Engineer: The target is the HNH endonuclease from Citrobacter.

Target sequence: MSLTKIKEVNEALERIREKITLVNDQLLDNETGNPIETTTNKECYTHFIFEGLRFSYHRVVFYLHSGLWPEIVDHIDRNRYNNHPSNLRAATKAENNRNKSKQENATSVYKGVSYHKGSGKWQASITFNGMRKHLGYFTKPEEAARAYDIYAVICFREFAVINNHAETARILDLAKERMIEQRKLEKALSPDE

Starting nanobody: QVKLEESGGGLVQAGGSLRLSCAASGSISSINFMGWFRQAPGKEREFVADINSFGTVIYYADSVKGRFTIYRDNYKNTVYLQMNSLKPEDTAVYYCNAQLFARRRDYWGQGTQVTVSS

Computed backbone of the complex, before any changes:
Amino acid sequence: MSLTKIKEVNEALERIREKITLVNDQLLDNETGNPIETTTNKECYTHFIFEGLRFSYHRVVFYLHSGLWPEIVDHIDRNRYNNHPSNLRAATKAENNRNKSKQENATSVYKGVSYHKGSGKWQASITFNGMRKHLGYFTKPEEAARAYDIYAVICFREFAVINNHAETARILDLAKERMIEQRKLEKALSPDE
Amino acid sequence: QVKLEESGGGLVQAGGSLRLSCAASGSISSINFMGWFRQAPGKEREFVADINSFGTVIYYADSVKGRFTIYRDNYKNTVYLQMNSLKPEDTAVYYCNAQLFARRRDYWGQGTQVTVSS
């Protein structure tokens, strides 16, 4: 996907946030107070047109609910008519497609972690609002997974899906400390003097 | 610290209306959702409705959908719950709740009594 297309989608999503309100599982037009006009295809996916662009209904519901625009949003109960946010979850290409190259076997089980051949290390990255942020390179994939988990909590808050559920309490503490340090650094870096 | 002050409770006959208010003060920039829970005598506290800080995401419990409306005035940092077509089953103490972005711990108001007579 080109950078121009990514920019166009992000700009439209910001306007959607301004002009559409999510009430439970319904998208309402702010000007009329009525449900937005939709079309449901033969595969039971619902779409709508916003400013000349086509949007998947459940992806916009997930976006308004979570602030996230993942590549794939799944219906948990597999009922495509149930677009309530509690029935929606972010999915990766890896989770949605298991037909991977043999070279990528067990080493890609962690969300946000991939092997970087150029460095010979494990790379952590996170996608937020269609933009990928590199979180660093790590000798062990578990270290990259922890880095992802910390930033997932920072970016997604209560909606974060982390790799190490056994360390949830520790990950939450580390994310809180990281947010506090970032806030201190931002205040210390005054634009003038 | 976030401080929540509820008002607007009272006694009303079935089919009547009330409007609850919850004013937030203190460190309010970290609030993600504000809303209402209620607790009837001998029952667990249950979710009623909430609204995000931008007013663009709203949730209702099934038991109040279509009868209650939540909205906010961001200038006053106040969330309102308009309760219409009230039923005796709506009788409860209504608690304002604020959920923060960075913290898992919620903040709670002291509660306001709503009583719906037959």

Analyst: Every structure and binding outcome here comes from computational prediction rather than measurement.

Engineer: Numbering sequentially along each chain, what's the binding verdict on the nanobody's glutamine 99 to arginine with leucine 100 to glutamate?

Analyst: Favorable: predicted binding is stronger, and this design becomes the incumbent. Neither CDR3 residue had a steady target contact. Arg99 now hydrogen-bonds to the backbone of target His165 and rests against target Thr168, while Glu100 makes no lasting contact. The pose shifts, bringing binder Asn32, Phe33 and Phe47 onto target Glu158, His165 and Ala166 respectively, and taking binder Tyr59 off target His65 and Pro85. Arginine's reach may help, but the paired mutations share the credit.

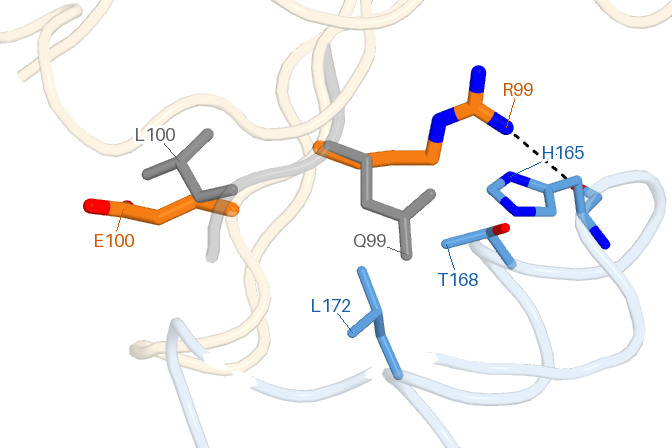
Glutamine 99 to arginine and leucine 100 to glutamate near target His165, Thr168 and Leu172, with old side chains gray, new ones orange and target residues blue. Only one of the repeated predictions is pictured each time, with dashes for its possible hydrogen bonds; the discussion ignores those that don't recur across predictions.

Engineer: Does tyrosine 59 to glutamate gain or lose affinity?

Analyst: It loses a great deal of predicted affinity. In the incumbent, this CDR2 tyrosine lies against target Asn24, Asp25 and His165 and hydrogen-bonds to Asp25. The variant has no reliable pose, but removing the ring and putting a negative charge beside an aspartate are both plausible costs.

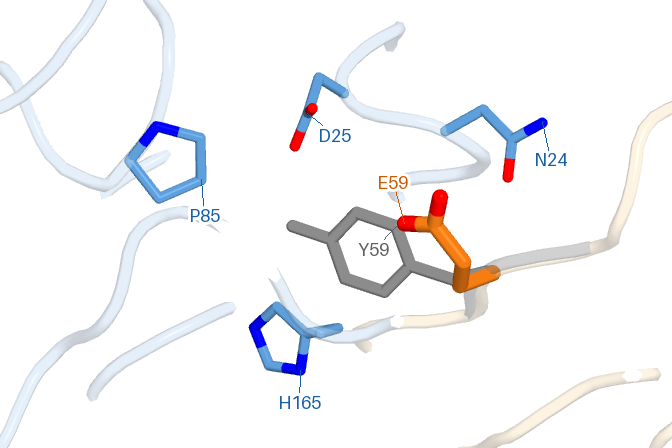
Tyrosine 59 to glutamate near target Asn24, Asp25 and His165.

Engineer: Is isoleucine 58 to alanine with phenylalanine 101 to tyrosine bad news for binding?

Analyst: Yes, very bad news in the prediction. Binder Ile58 covers Thr21 and Val23 on a target strand, and its backbone pairs with target Leu22 and Asn24. Binder Phe101 sits against target Ala160, Thr168 and Leu172. Alanine removes nonpolar bulk and tyrosine adds a hydroxyl to a largely nonpolar contact. Either could hurt, and the variant's placement is too uncertain to say more.

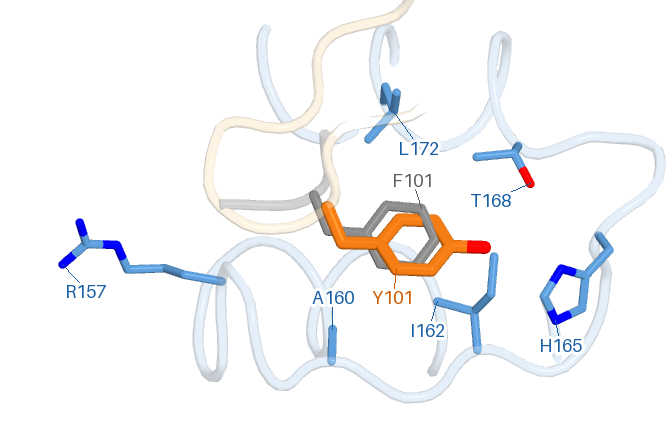
Phenylalanine 101 to tyrosine near target Ala160, Thr168 and Leu172.

Engineer: What's the verdict on aspartate 50 to tyrosine with arginine 104 to phenylalanine?

Analyst: Unfavorable: modelled binding is weaker. In CDR2, Asp50 only grazed target His165, whereas Tyr50 leans on target Phe159. In CDR3, Phe104 meets target Ile154 and Met179, giving up arginine's hydrogen bond to the Ile154 backbone. The pose moves, and binder Asn32, Phe33 and Phe47 lose the contacts they had gained. This design alone can't tell us which mutation is responsible.

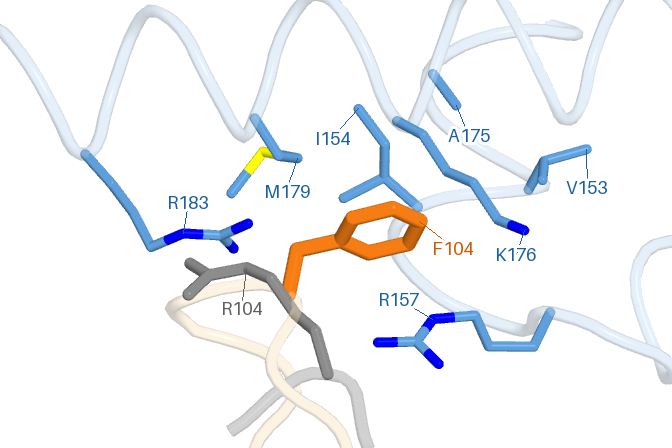
Arginine 104 to phenylalanine near target Ile154, Arg157 and Met179.

Engineer: Tell me whether phenylalanine 54 to tyrosine gains or loses affinity.

Analyst: It loses predicted affinity. Phe54, in CDR2, rests on target Ser66, and with tyrosine no trustworthy pose emerges. The added hydroxyl may be hard to accommodate, though the contacts don't show why.

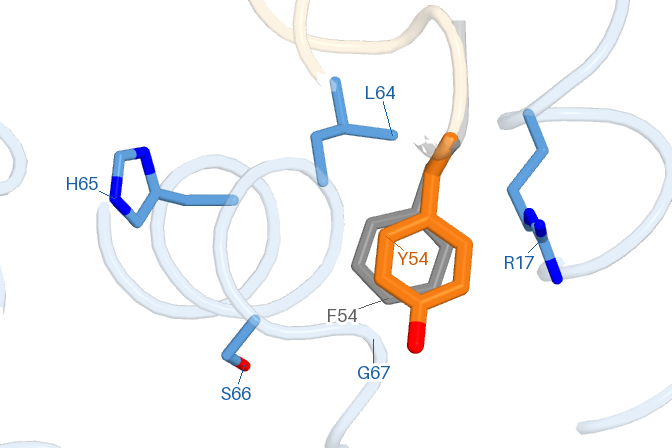
Phenylalanine 54 to tyrosine near target His65, Ser66 and Gly67.

Engineer: Is valine 57 to isoleucine with arginine 99 back to glutamine bad news?

Analyst: Yes, binding is predicted to be far weaker. Binder Val57 nestles against target Leu22, Leu64 and His65, where a larger side chain might crowd. Glutamine is shorter than arginine and may not reach the backbone of target His165. The variant can't be placed with confidence, and the two effects remain entangled.

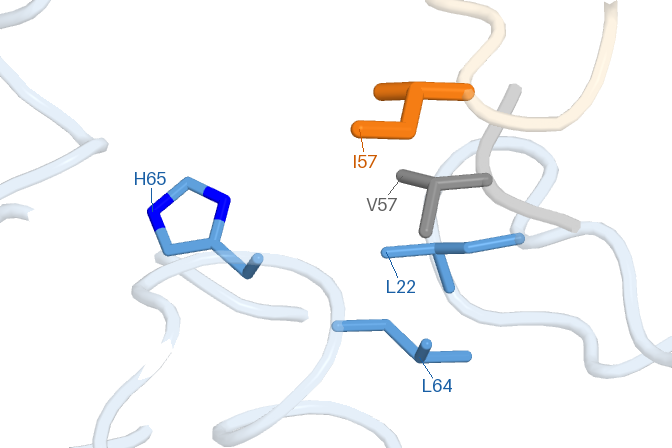
Valine 57 to isoleucine near target Leu22, Leu64 and His65.

Engineer: What's the verdict on tyrosine 59 to phenylalanine?

Analyst: Strongly unfavorable: computed binding is much weaker, with no dependable pose. The ring stays, and only the hydroxyl that can hydrogen-bond to target Asp25 goes. I infer that a ring alone isn't enough at this polar site.

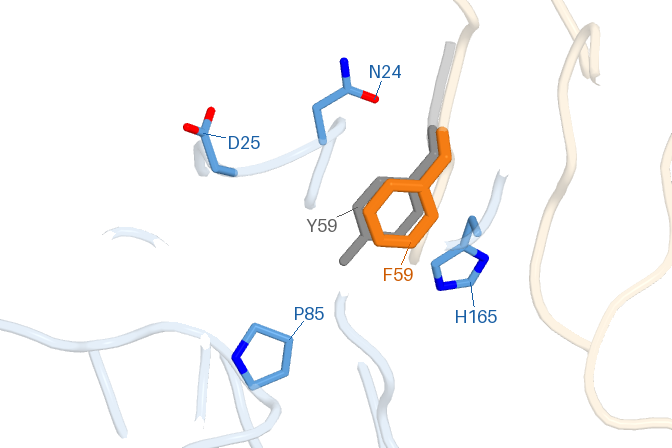
Tyrosine 59 to phenylalanine near target Asn24, Asp25 and His165.

Engineer: Does isoleucine 58 to threonine gain or lose affinity?

Analyst: It loses heavily in the prediction, and its pose is uncertain. Threonine keeps the branched shape and could in principle make the same backbone bonds, but it is smaller and more polar. Nonpolar cover over target Thr21 and Val23 probably supports the strand pairing, which would also fit the earlier design containing Ala58.

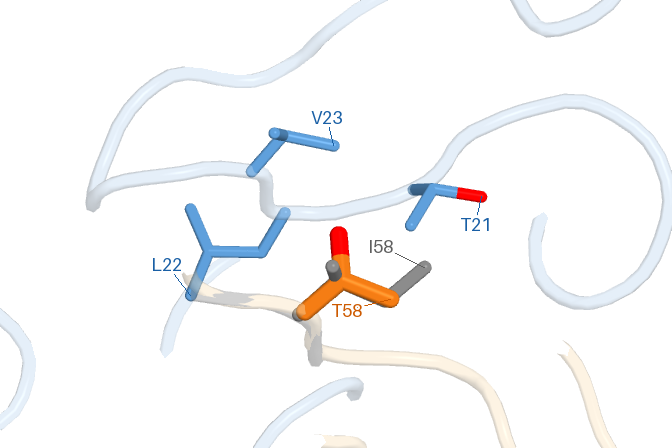
Isoleucine 58 to threonine near target Thr21, Leu22 and Val23.

Engineer: Is arginine 99 to serine bad news?

Analyst: Yes, the expected loss is large, and the binder finds no convincing position. Serine is probably too short to replace arginine against target His165 and Thr168. With no second mutation involved, this shows that the predictions depend on position 99.

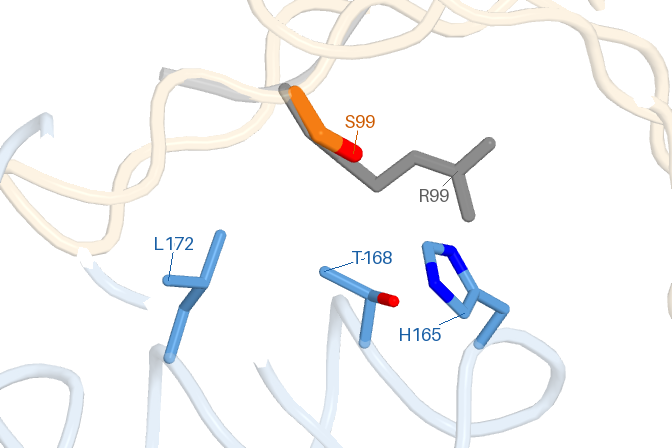
Arginine 99 to serine near target His165, Thr168 and Leu172.

Engineer: What's the verdict on valine 57 to threonine?

Analyst: Unfavorable: predicted binding is far weaker, again without a reliable pose. Threonine nearly matches valine's shape but swaps a methyl for a hydroxyl. Against target Leu22 and Leu64, that hydroxyl would likely give up water without finding a good partner.

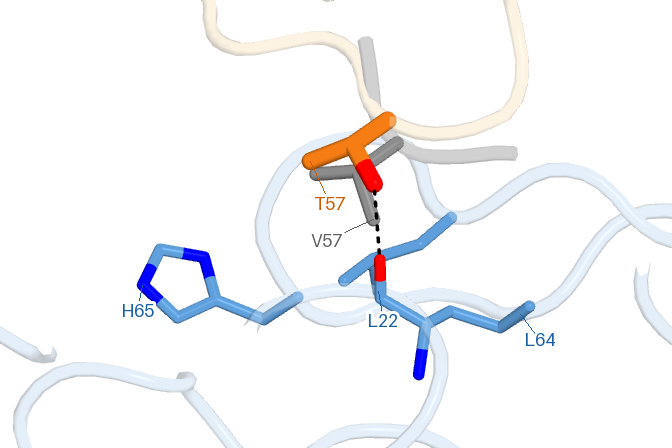
Valine 57 to threonine near target Leu22, Leu64 and His65.

Engineer: Does arginine 104 to phenylalanine, on its own, gain or lose affinity?

Analyst: It gains predicted affinity and becomes the incumbent. Arg104 hydrogen-bonded to target Ile154 and Lys176, but also held its positive charge near target Arg157. Phe104 lies against target Val153, Arg157, Ala175, Lys176 and Met179. Relieving repulsion and covering nonpolar helix surface seem to outweigh the lost bonds. That points to Tyr50 as the liability in the earlier pairing.

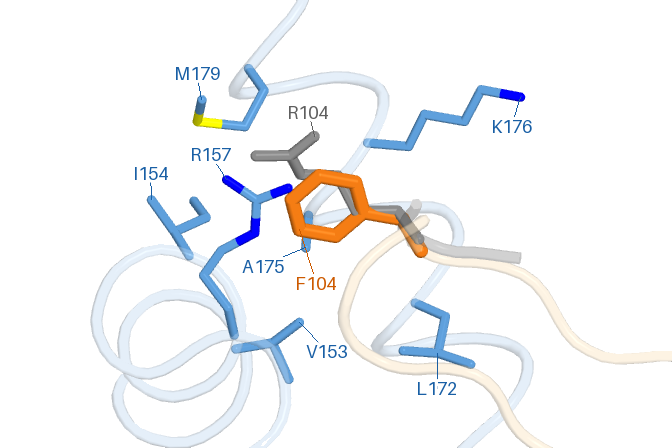
Arginine 104 to phenylalanine near target Val153, Arg157, Ala175, Lys176 and Met179.

Engineer: Is aspartate 106 to glutamine bad news?

Analyst: No, it's very good news: modelled binding is much stronger, and this is the new incumbent. Asp106, in CDR3, simply touched target Ala169. Gln106 rests on target Ala169 and Leu172 and hydrogen-bonds to the Ala169 backbone and to target Asp173. A longer, neutral amide can donate hydrogen bonds where aspartate would face a like charge, which probably explains the gain. Nearby, binder Phe37 picks up target Ala169, and binder Phe101 trades target Ala160 and Thr168 for Val153.

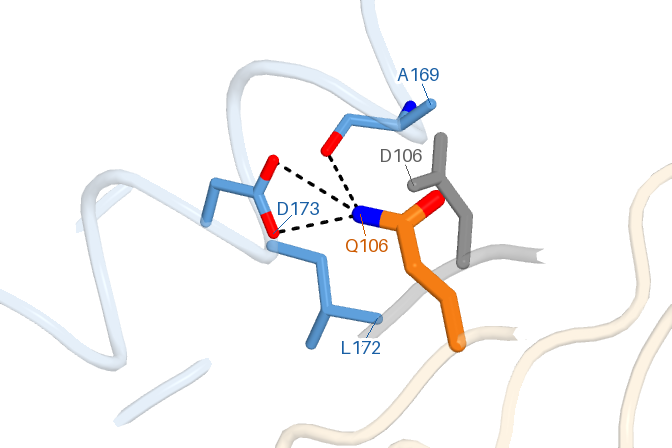
Aspartate 106 to glutamine near target Ala169, Leu172 and Asp173.

Engineer: What's the verdict on phenylalanine 33 to leucine with phenylalanine 101 to leucine?

Analyst: Unfavorable: computed binding is far weaker. In CDR1, Leu33 still meets target His165. Leu101 keeps target Leu172 but exchanges Val153 for Glu158, and binder Ile58 slips off target Val23. Leucine may not replace a flat ring's broad contact, but I can't assign the loss to either position.

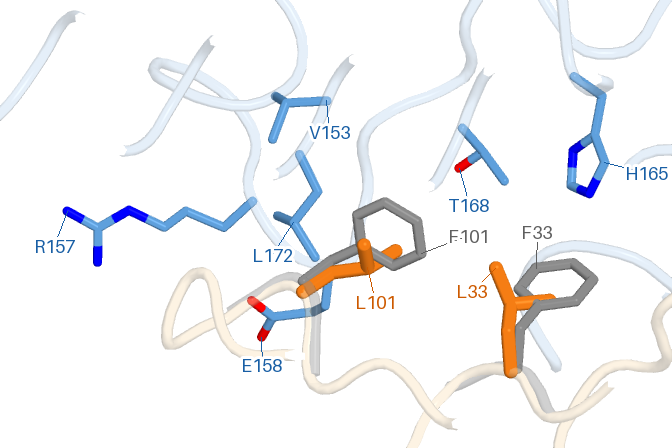
Phenylalanine 33 to leucine and phenylalanine 101 to leucine near target Val153, Glu158, His165 and Leu172.

Engineer: Tell me whether arginine 99 to leucine gains or loses affinity.

Analyst: It loses much of its predicted affinity. In this incumbent, Arg99 lies along target Thr168 and Leu172. Leu99 keeps those and adds target Ala169, so the local contacts don't explain the drop. Elsewhere, binder Phe37, Tyr59 and Phe104 come away from target Ala169, Asp25 and Leu172 respectively. Arginine's length or charge may help seat the whole binder.

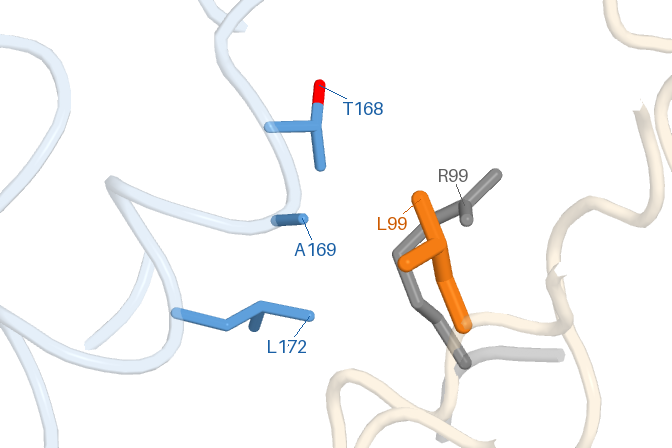
Arginine 99 to leucine near target Thr168, Ala169 and Leu172.

Engineer: Is phenylalanine 33 to threonine bad news?

Analyst: Yes, predicted binding falls sharply. Phe33 sits against target His165, whereas Thr33 has no stable contact. CDR2 loosens too: binder Asn52 and Val57 lose target Leu64, and binder Phe54 loses target Ser66. The ring may both cover the histidine and brace the neighboring loop.

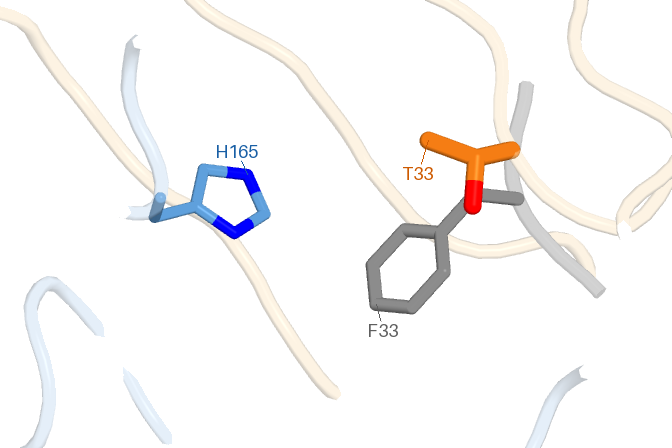
Phenylalanine 33 to threonine near target His165.

Engineer: What's the verdict on tyrosine 59 to glutamine?

Analyst: Unfavorable: expected binding is much weaker. Gln59 touches and hydrogen-bonds to target His165 but gives up target Asn24 and Asp25, and binder Val57 leaves target Leu64. Together with glutamate and phenylalanine, this suggests that the site needs both ring and hydroxyl to bridge the two target loops.

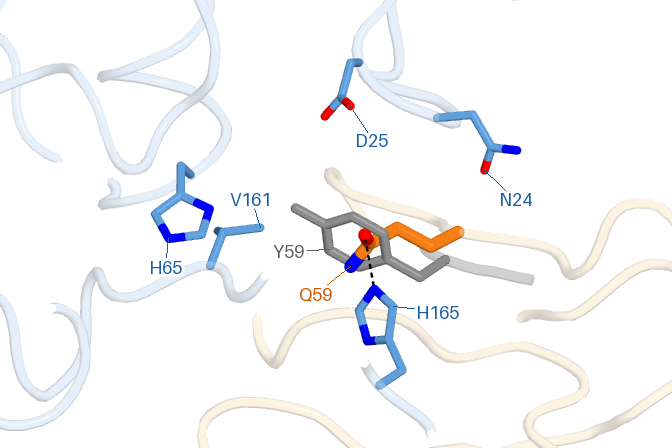
Tyrosine 59 to glutamine near target Asn24, Asp25 and His165.

Engineer: Does asparagine 32 to aspartate with valine 57 to isoleucine gain or lose affinity?

Analyst: It loses affinity in the prediction. Asp32, in CDR1, still touches target Glu158, and Ile57 still meets target Leu22, Leu64 and His65. However, binder Asn52 loses its hydrogen bond to the Leu64 backbone, and binder Tyr59 sits less closely on target Asp25. Repulsion at position 32 or crowding at 57 could be responsible, since neither mutation appears alone.

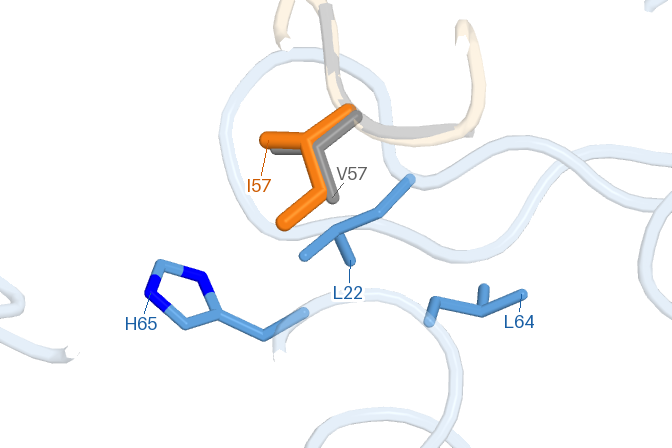
Valine 57 to isoleucine near target Leu22, Leu64 and His65.

Engineer: Is phenylalanine 54 to isoleucine bad news?

Analyst: Yes, modelled binding is weaker. Phe54 spreads across target His65, Ser66 and Gly67, while Ile54 merely brushes target Arg17. Binder Asn52 loses its bond to target Leu64, and binder Tyr59 switches its hydrogen bond from target Asp25 to His65. Given the tyrosine result, this spot seems to prefer a flat ring without a hydroxyl.

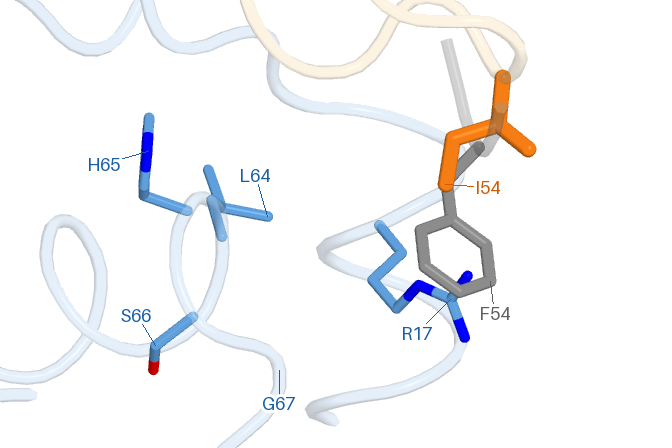
Phenylalanine 54 to isoleucine near target Arg17, His65, Ser66 and Gly67.

Engineer: Which design is best overall?

Analyst: The incumbent carrying glutamine 99 to arginine, leucine 100 to glutamate, arginine 104 to phenylalanine and aspartate 106 to glutamine. It is predicted to bind far better than the starting nanobody, with a confidently modelled interface.

Final sequence: QVKLEESGGGLVQAGGSLRLSCAASGSISSINFMGWFRQAPGKEREFVADINSFGTVIYYADSVKGRFTIYRDNYKNTVYLQMNSLKPEDTAVYYCNAREFARFRQYWGQGTQVTVSS

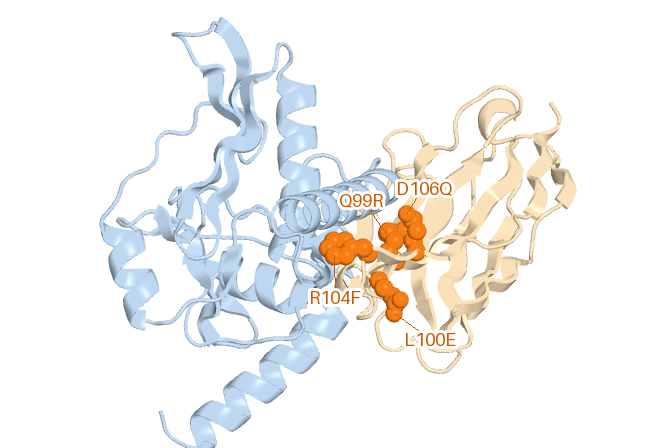
The whole final complex, with the target pale blue, the binder pale orange and the side chains that differ from the start as orange spheres.

Engineer: What does this target want from a binder?

Analyst: The predictions favor a CDR2 that pairs its backbone with the target from Leu22 to Asn24, supported by nonpolar Val57 and Ile58. They favor Tyr59's ring and hydroxyl at target Asp25, Phe54 across target His65 to Gly67, and Phe33 against target His165.

On the target's helices, they favor long, charged Arg99 along Thr168 and Leu172, aromatic Phe104 between Val153 and Met179, and Gln106's neutral amide at Ala169 and Asp173. Binder Phe101 also covers target Val153 and Leu172, although no design changes it alone, and Glu100 has no demonstrated role.

The predictions argue against polar replacements at binder positions 57 and 58, against giving up the rings at 33, 54 and 59, and probably against a bulky residue at 50 or like charges facing target Asp25, Arg157 and Asp173. Even adding or removing a hydroxyl can weaken predicted binding here.